The binder covered a surface of RimM, a ribosome maturation factor from a Flammeovirgaceae bacterium, where strands, loops and a short helix formed a hydrophobic patch with an acidic rim. All structures and outcomes were computational predictions, and none was measured by experiment.

Target sequence: MRKDDCYQLGHIVKTHGLKGMVNIQLDVDHPDGYSELESVFLEKSGKLIPFFIKEIIMNGVKTLIHFEDIDHIDLAKDLVGRTLYLPLNHLPELNEGEYFFHDLVNFEVFHLGTFLGTIAQIYQPSSQYLAAVLYKEQELLIPIEDTIFKKVDLKKKEAHIELPDGFMEIYFSNEN

Starting binder, an 80-residue minibinder: QEWTLAQLFGFILAMLEAVAQFIQEARRSGGPSPEDKKRFRRKYRQIEKLYNRFRDELPPDERDEVEERLEDLADELERQ

Structure prediction before any mutation:
Amino acid sequence: MRKDDCYQLGHIVKTHGLKGMVNIQLDVDHPDGYSELESVFLEKSGKLIPFFIKEIIMNGVKTLIHFEDIDHIDLAKDLVGRTLYLPLNHLPELNEGEYFFHDLVNFEVFHLGTFLGTIAQIYQPSSQYLAAVLYKEQELLIPIEDTIFKKVDLKKKEAHIELPDGFMEIYFSNEN
Amino acid sequence: QEWTLAQLFGFILAMLEAVAQFIQEARRSGGPSPEDKKRFRRKYRQIEKLYNRFRDELPPDERDEVEERLEDLADELERQ
């Protein structure tokens, strides 16, 4: 499995107990969506190696994982500091309409059913997220919020939006 | 659909901060290219156009904040 085909989920902070459990830090926007994971990839010697999960415990303060075949603290110690990865295609575990803003890169954007462009990048300059869409050689910065982003289809990689009146005039001077 | 004043003010601030960050990133990468300078000035004019369209509907304190940030950004663009 190549890193380019995966995203980072988090990392292993320390061991937990004597029987091989580890404490992890999830570095994602919606950590609750990962309570049913069956496997992850860990990096070893520049390669991503699959590790199967026997048990995940999420108690609001800590996230603990017990990996298959890691049944002693000595084996768990070897995992500390490693980054957890998931394939980009593994997101079928999320409900339709649930998404992470950075996952929207390369999504096709439709304004009132008409194709507008693709999302080239996601910016968070403040508490407001902006989707950068390339349209007619202009970089449109579109706020990601419920009044604009009406539907996101993760399977088709489509975002269906409704822009406010006058939005396009910001980017295109049609004064004639 | 129409802009709310809160959406408008928040969007203007987000765009101002984004352009400021673009300038700083370009400086860390060895300085803005001629294409970067054109992109930044275009973004500035787009923000200014949006603000001028709606400025009379914003409260005075919000207008003052936007205008101060626009002036700061204009100064940054001239230093390039």

The binder's first helix lay across RimM Pro125, Leu130, Leu141 and Pro143, while its second ran past RimM Glu139, Glu169 and Ile170. Each variant was built on the best design so far, the incumbent, and compared with it.

## Variant 1: positions 2, 14, 17 and 22

Asparagine in place of Glu2, serine in place of Ala14, aspartate in place of Glu17 and glycine in place of Phe22 were together disfavored by the calculation. A like-charge pairing with RimM Asp165 disappeared, and Ser14 and Asp17 hydrogen-bonded to RimM Gln128 and Ser126. Losing the aromatic contact between Phe22 and RimM Tyr123 may have outweighed these gains.

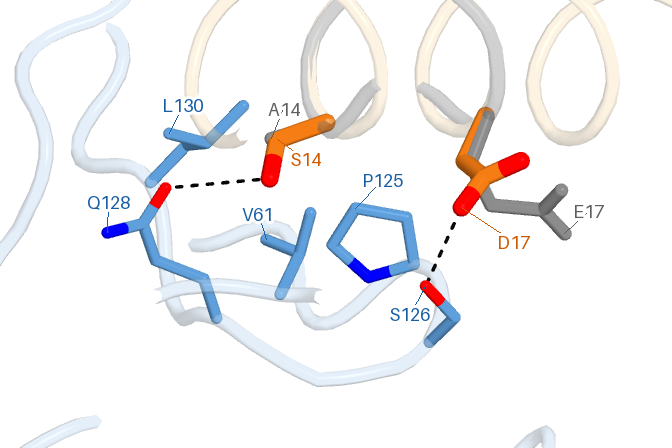
Serine in place of Ala14 and aspartate in place of Glu17 near RimM Pro125, Ser126 and Gln128, with old side chains gray, new ones orange and target residues blue. Here and below, any dashes link polar atoms that lie close in one sampled model; a bond that most other predictions lack is treated as absent in the text.

## Variant 2: position 11

Tryptophan in place of Phe11 was strongly disfavored. Phenylalanine had nestled among RimM Leu130, Leu141, Pro143 and Phe167. The variant had no reliable placement, so its contacts could not be interpreted.

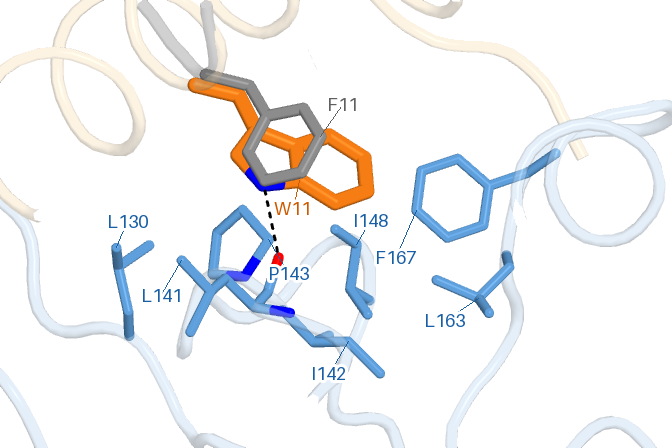
Tryptophan in place of Phe11, with RimM Leu130, Leu141, Pro143 and Phe167.

## Variant 3: position 46

The calculation disfavored glycine in place of Gln46, in the second helix. Glutamine had hydrogen-bonded to RimM Gln138 and leaned on RimM Ile170 and Tyr171, whereas glycine only grazed Ile170. The salt bridge from binder Arg39 to RimM Glu139 also vanished, suggesting that glutamine helped seat this helix.

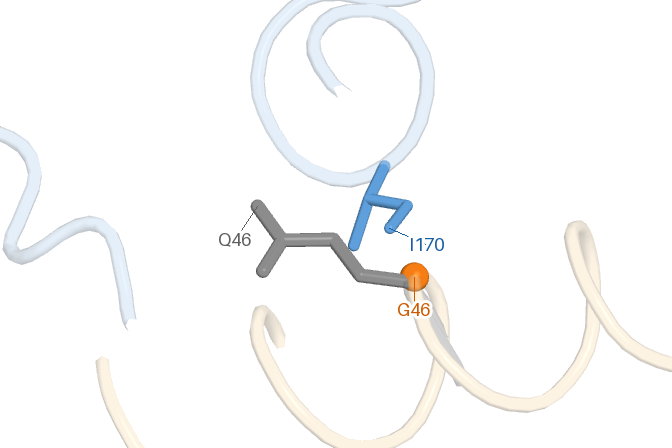
Glycine in place of Gln46 beside RimM Ile170.

## Variant 4: position 18

Leucine in place of Ala18, in the first helix, was favored and gave a new incumbent. Alanine had reached only RimM Pro125, while leucine also met RimM Tyr123 and Leu141. The longer side chain probably buried hydrophobic surface that a methyl group left uncovered.

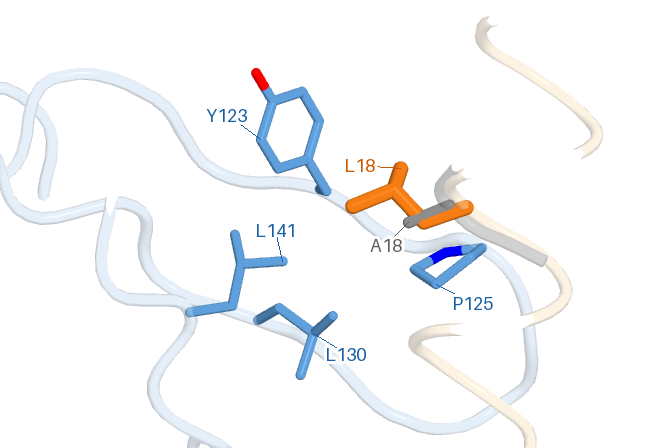
Leucine in place of Ala18 among RimM Tyr123, Pro125 and Leu141.

## Variant 5: positions 1, 7, 18 and 49

This variant put glutamate in place of Gln1, methionine in place of Gln7, tryptophan in place of Leu18 and asparagine in place of Lys49, and it was disfavored. Glu1 brought negative charge close to RimM Glu162. Met7 traded hydrogen bonds to RimM Glu145 and Thr147 for packing, Asn49 lost lysine's bonds to RimM Ser173 and Asn174, and Trp18 kept leucine's partners. The individual costs could not be separated.

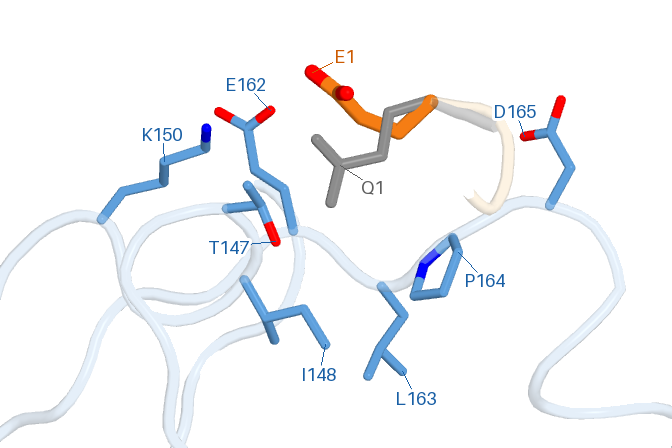
Glutamate in place of Gln1 near RimM Thr147, Glu162 and Asp165.

## Variant 6: position 11

On the Leu18 incumbent, tryptophan in place of Phe11 was disfavored. The indole hydrogen-bonded to the backbone of RimM Leu141 and touched RimM Pro143, Phe167 and Ile170. It gave up phenylalanine's packing against Leu130 and Leu141, and binder Gln46 lost contact with Ile170, so the larger ring seemed to fit awkwardly in this setting.

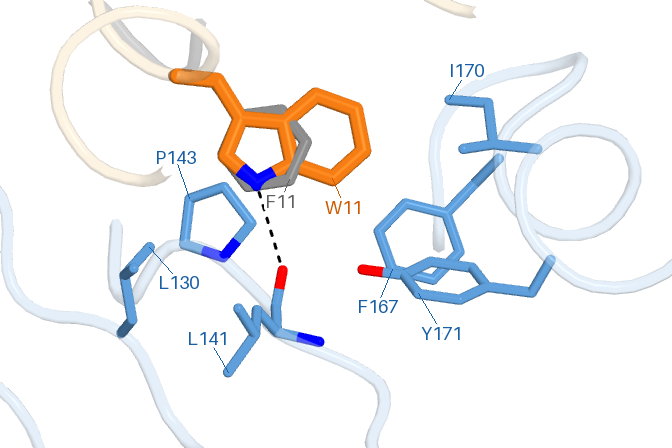
Tryptophan in place of Phe11 near RimM Leu141, Pro143, Phe167 and Ile170.

## Variant 7: position 3

Methionine in place of Trp3, in the N-terminal loop, was disfavored by the calculation. It retained RimM Pro164 and Phe167 as partners and added Pro143 and Ile148, but the hydrogen bond to the backbone of RimM Asp165 was lost. The binder also shifted, hinting that the rigid indole had helped position it.

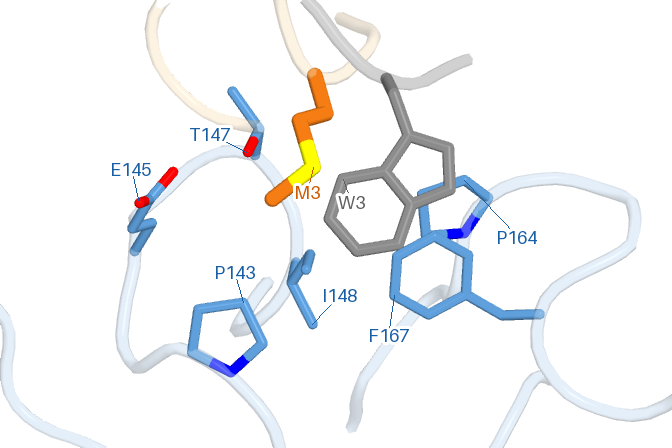
Methionine in place of Trp3 near RimM Pro143, Ile148, Pro164 and Phe167.

## Variant 8: position 18

Taken alone, tryptophan in place of Leu18 was disfavored. Both side chains touched RimM Tyr123, Pro125 and Leu141, so the contacts did not explain the difference. The extra bulk may have suited the site less well.

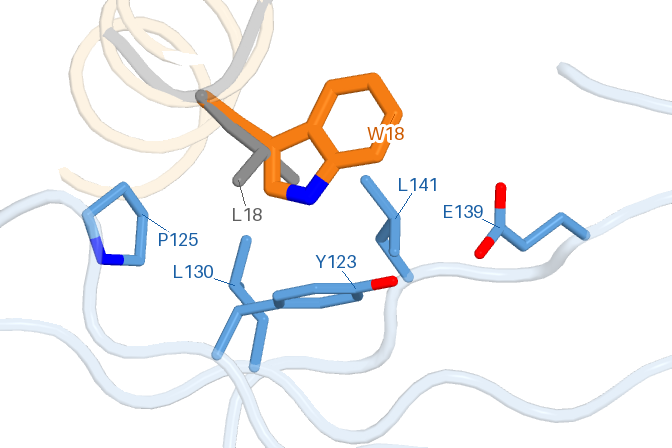
Tryptophan in place of Leu18 with RimM Tyr123, Pro125 and Leu141.

## Variant 9: position 42

The calculation went against tyrosine in place of Arg42, in the second helix. A hydrogen bond to RimM Gln138 gave way to ring packing on Gln138 and Leu140, and binder Gln1 lost several distant hydrogen bonds. Which change mattered, if either, was unclear.

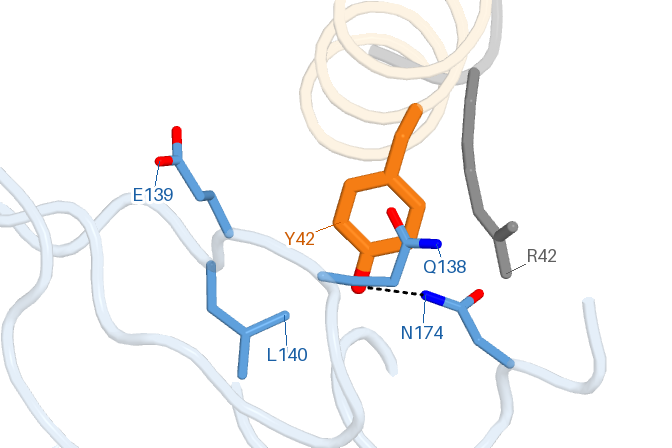
Tyrosine in place of Arg42 beside RimM Gln138 and Leu140.

## Variant 10: position 18

Isoleucine in place of Leu18 was strongly disfavored. It kept leucine's partners and added RimM Leu130, yet binder Ala14 lost RimM Gln128 and binder Gln21 lost RimM Pro125. Isoleucine branches closer to the backbone, which may have disturbed how the helix lay against this target loop.

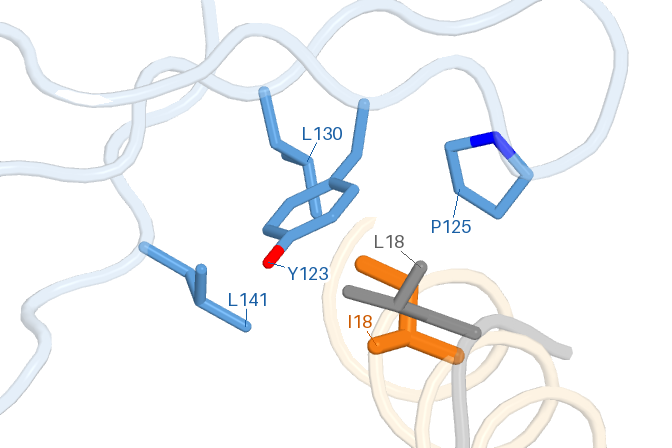
Isoleucine in place of Leu18 among RimM Tyr123, Pro125, Leu130 and Leu141.

## Variant 11: positions 14, 18, 22 and 53

Glycine in place of both Ala14 and Leu18, tyrosine in place of Phe22 and phenylalanine in place of Arg53 were heavily disfavored as a set. No dependable arrangement of the complex emerged. Possible causes included two glycines loosening the first helix, the loss of leucine's packing and the removal of arginine's salt bridge to RimM Glu169.

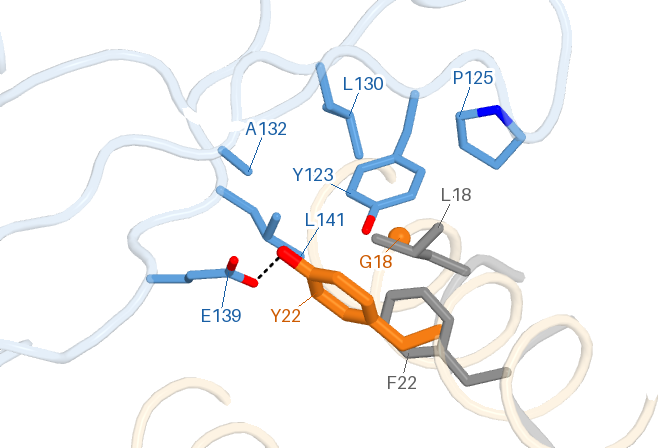
Glycine in place of Leu18 and tyrosine in place of Phe22, with RimM Tyr123, Pro125 and Leu141.

## Variant 12: positions 3, 15, 17 and 42

With tyrosine in place of Trp3, isoleucine in place of Met15, tryptophan in place of Glu17 and glutamine in place of Arg42, the design was strongly disfavored. The original residues had touched RimM Pro164, Leu141, Pro125 and Gln138, respectively. The complex could not be modelled with confidence, leaving the cause unresolved.

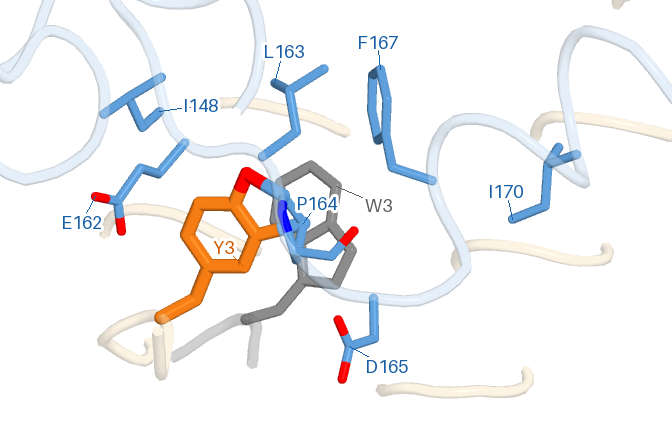
Tyrosine in place of Trp3, with RimM Pro164, Asp165 and Phe167.

## Variant 13: positions 10, 42, 43 and 66

Asparagine in place of both Gly10 and Arg42, leucine in place of Lys43 and alanine in place of Val66 were favored, and all four were carried forward. Leu43 kept the contact with RimM Leu141 but surrendered lysine's salt bridge and hydrogen bond to RimM Glu139. Asn42 let go of RimM Gln138, and positions 10 and 66 made no lasting target contact.

Elsewhere, binder Gln1 lost hydrogen bonds, while Trp3 gained RimM Pro143 and Ile148 and Phe11 gained RimM Ile142. Better hydrophobic packing may have compensated for the polar losses, but no single substitution could be credited.

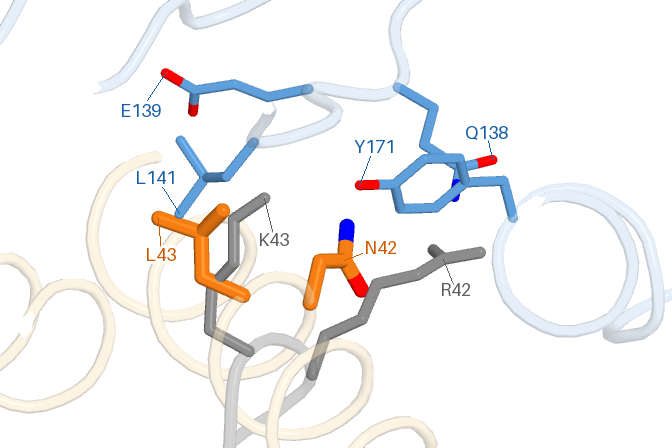
Leucine in place of Lys43 and asparagine in place of Arg42 near RimM Gln138, Glu139 and Leu141.

## Variant 14: position 11

On this incumbent, the calculation favored tryptophan in place of Phe11, and it was retained. The ring left RimM Leu130, Leu141 and Ile142, kept Pro143 and Phe167, and reached Ile148 and Pro164, with hydrogen bonds to RimM Gln128 and Glu145. Binder Glu2 also gained a salt bridge to RimM Lys150. Since tryptophan had been disfavored here twice before, the four preceding substitutions apparently allowed a placement suited to both its broad face and its polar nitrogen.

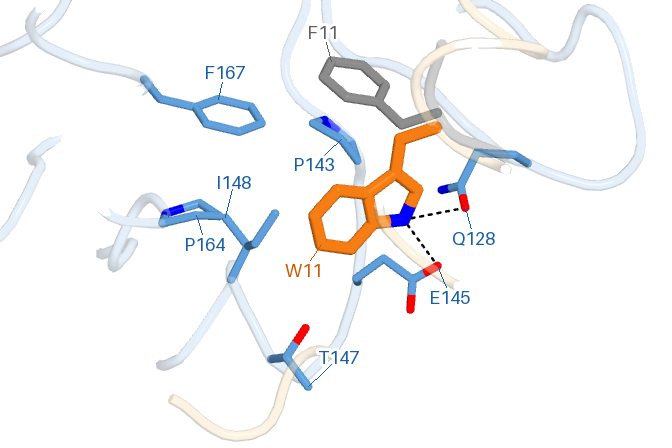
Tryptophan in place of Phe11 among RimM Gln128, Pro143, Glu145, Ile148 and Phe167.

## Variant 15: positions 17, 22, 46 and 80

Alanine in place of both Glu17 and Gln46, leucine in place of Phe22 and asparagine in place of Gln80 left the design strongly disfavored. Ala17 scarcely reached RimM Pro125, and Ala46 lost glutamine's hydrogen bonds to the backbone of RimM Glu139 and Leu141. Leu22 still met RimM Tyr123, and position 80 stayed off the interface. Binder Trp11 also lost RimM Gln128, so the penalty may have been spread across both helices.

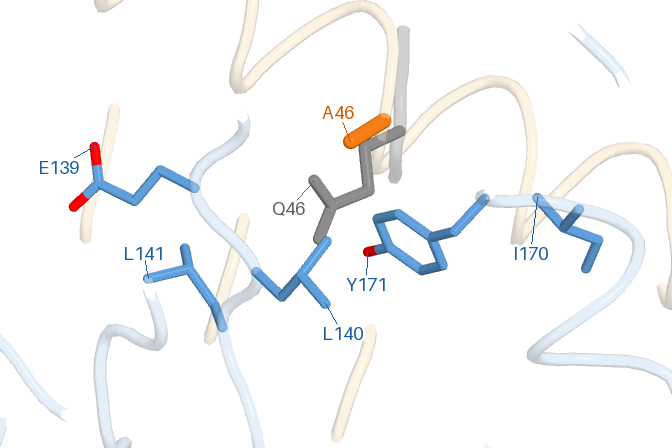
Alanine in place of Gln46 near RimM Glu139, Leu141 and Tyr171.

## Variant 16: position 53

Leucine in place of Arg53, in the second helix, was disfavored. It rested against RimM Gly166 and Ile170 but could not replace the salt bridge to RimM Glu169, and binder Glu2 lost its own to RimM Lys150. A positive charge seemed better suited to this acidic edge.

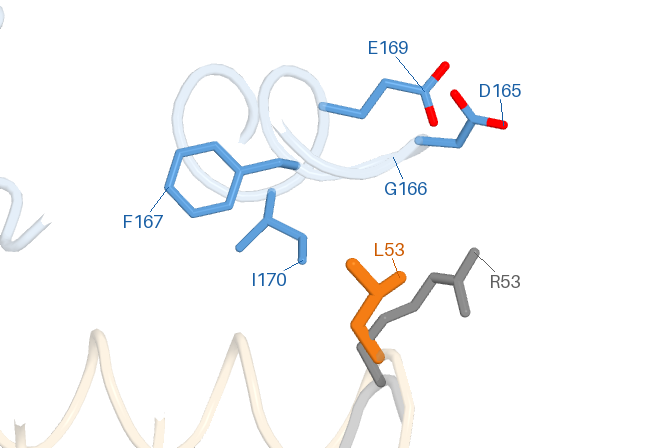
Leucine in place of Arg53 near RimM Gly166, Glu169 and Ile170.

## Variant 17: position 46

The calculation disfavored alanine in place of Gln46 on its own. Contact with RimM Tyr171 survived, but the hydrogen bonds to the backbone of RimM Glu139 and Leu141 did not. As with glycine, the residue probably lacked the reach and polar tip this site needed. The milder penalty than in variant 15 suggested that the other substitutions there had added to the cost.

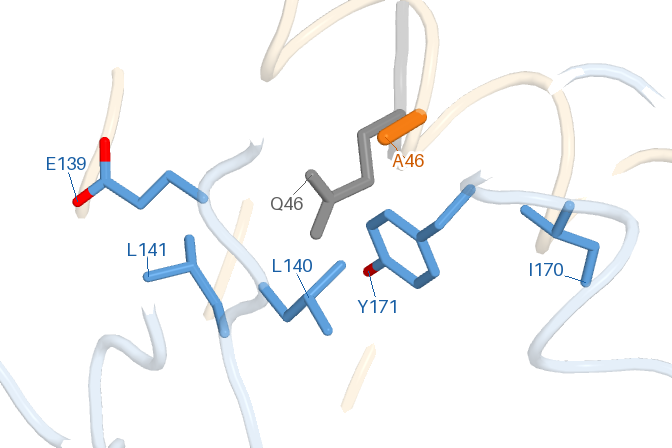
Alanine in place of Gln46, with RimM Glu139, Leu141 and Tyr171.

## What the predictions favored

Variant 14 was the best design overall. It carried Asn10, Trp11, Leu18, Asn42, Leu43 and Ala66, was strongly favored over the start and had a confidently predicted interface.

Final binder: QEWTLAQLFNWILAMLELVAQFIQEARRSGGPSPEDKKRFRNLYRQIEKLYNRFRDELPPDERDEAEERLEDLADELERQ

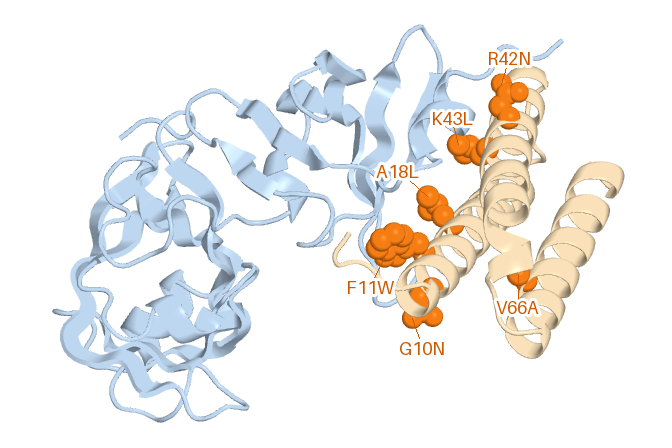
The whole final complex, with RimM pale blue, the binder pale orange and side chains that differ from the start as orange spheres.

At the hydrophobic center, the predictions favored leucine at binder position 18, against RimM Tyr123, Pro125 and Leu141, over alanine, tryptophan or isoleucine. Position 11 suited an aromatic ring against RimM Pro143 and Phe167, with tryptophan preferred only once Asn10, Asn42, Leu43 and Ala66 were present. Tryptophan was preferred to methionine at position 3, beside RimM Pro164. Binder Met15, Phe22, Leu43 and Leu50 added nonpolar cover, though none was tested alone.

At the rim, the predictions favored glutamine at position 46, bonding to the target's backbone, and arginine at position 53, paired with RimM Glu169. They argued against shortening the former, making the latter hydrophobic or placing tyrosine at position 42. Extra contacts were no guarantee of a better prediction, since a new side chain could also unseat its neighbors.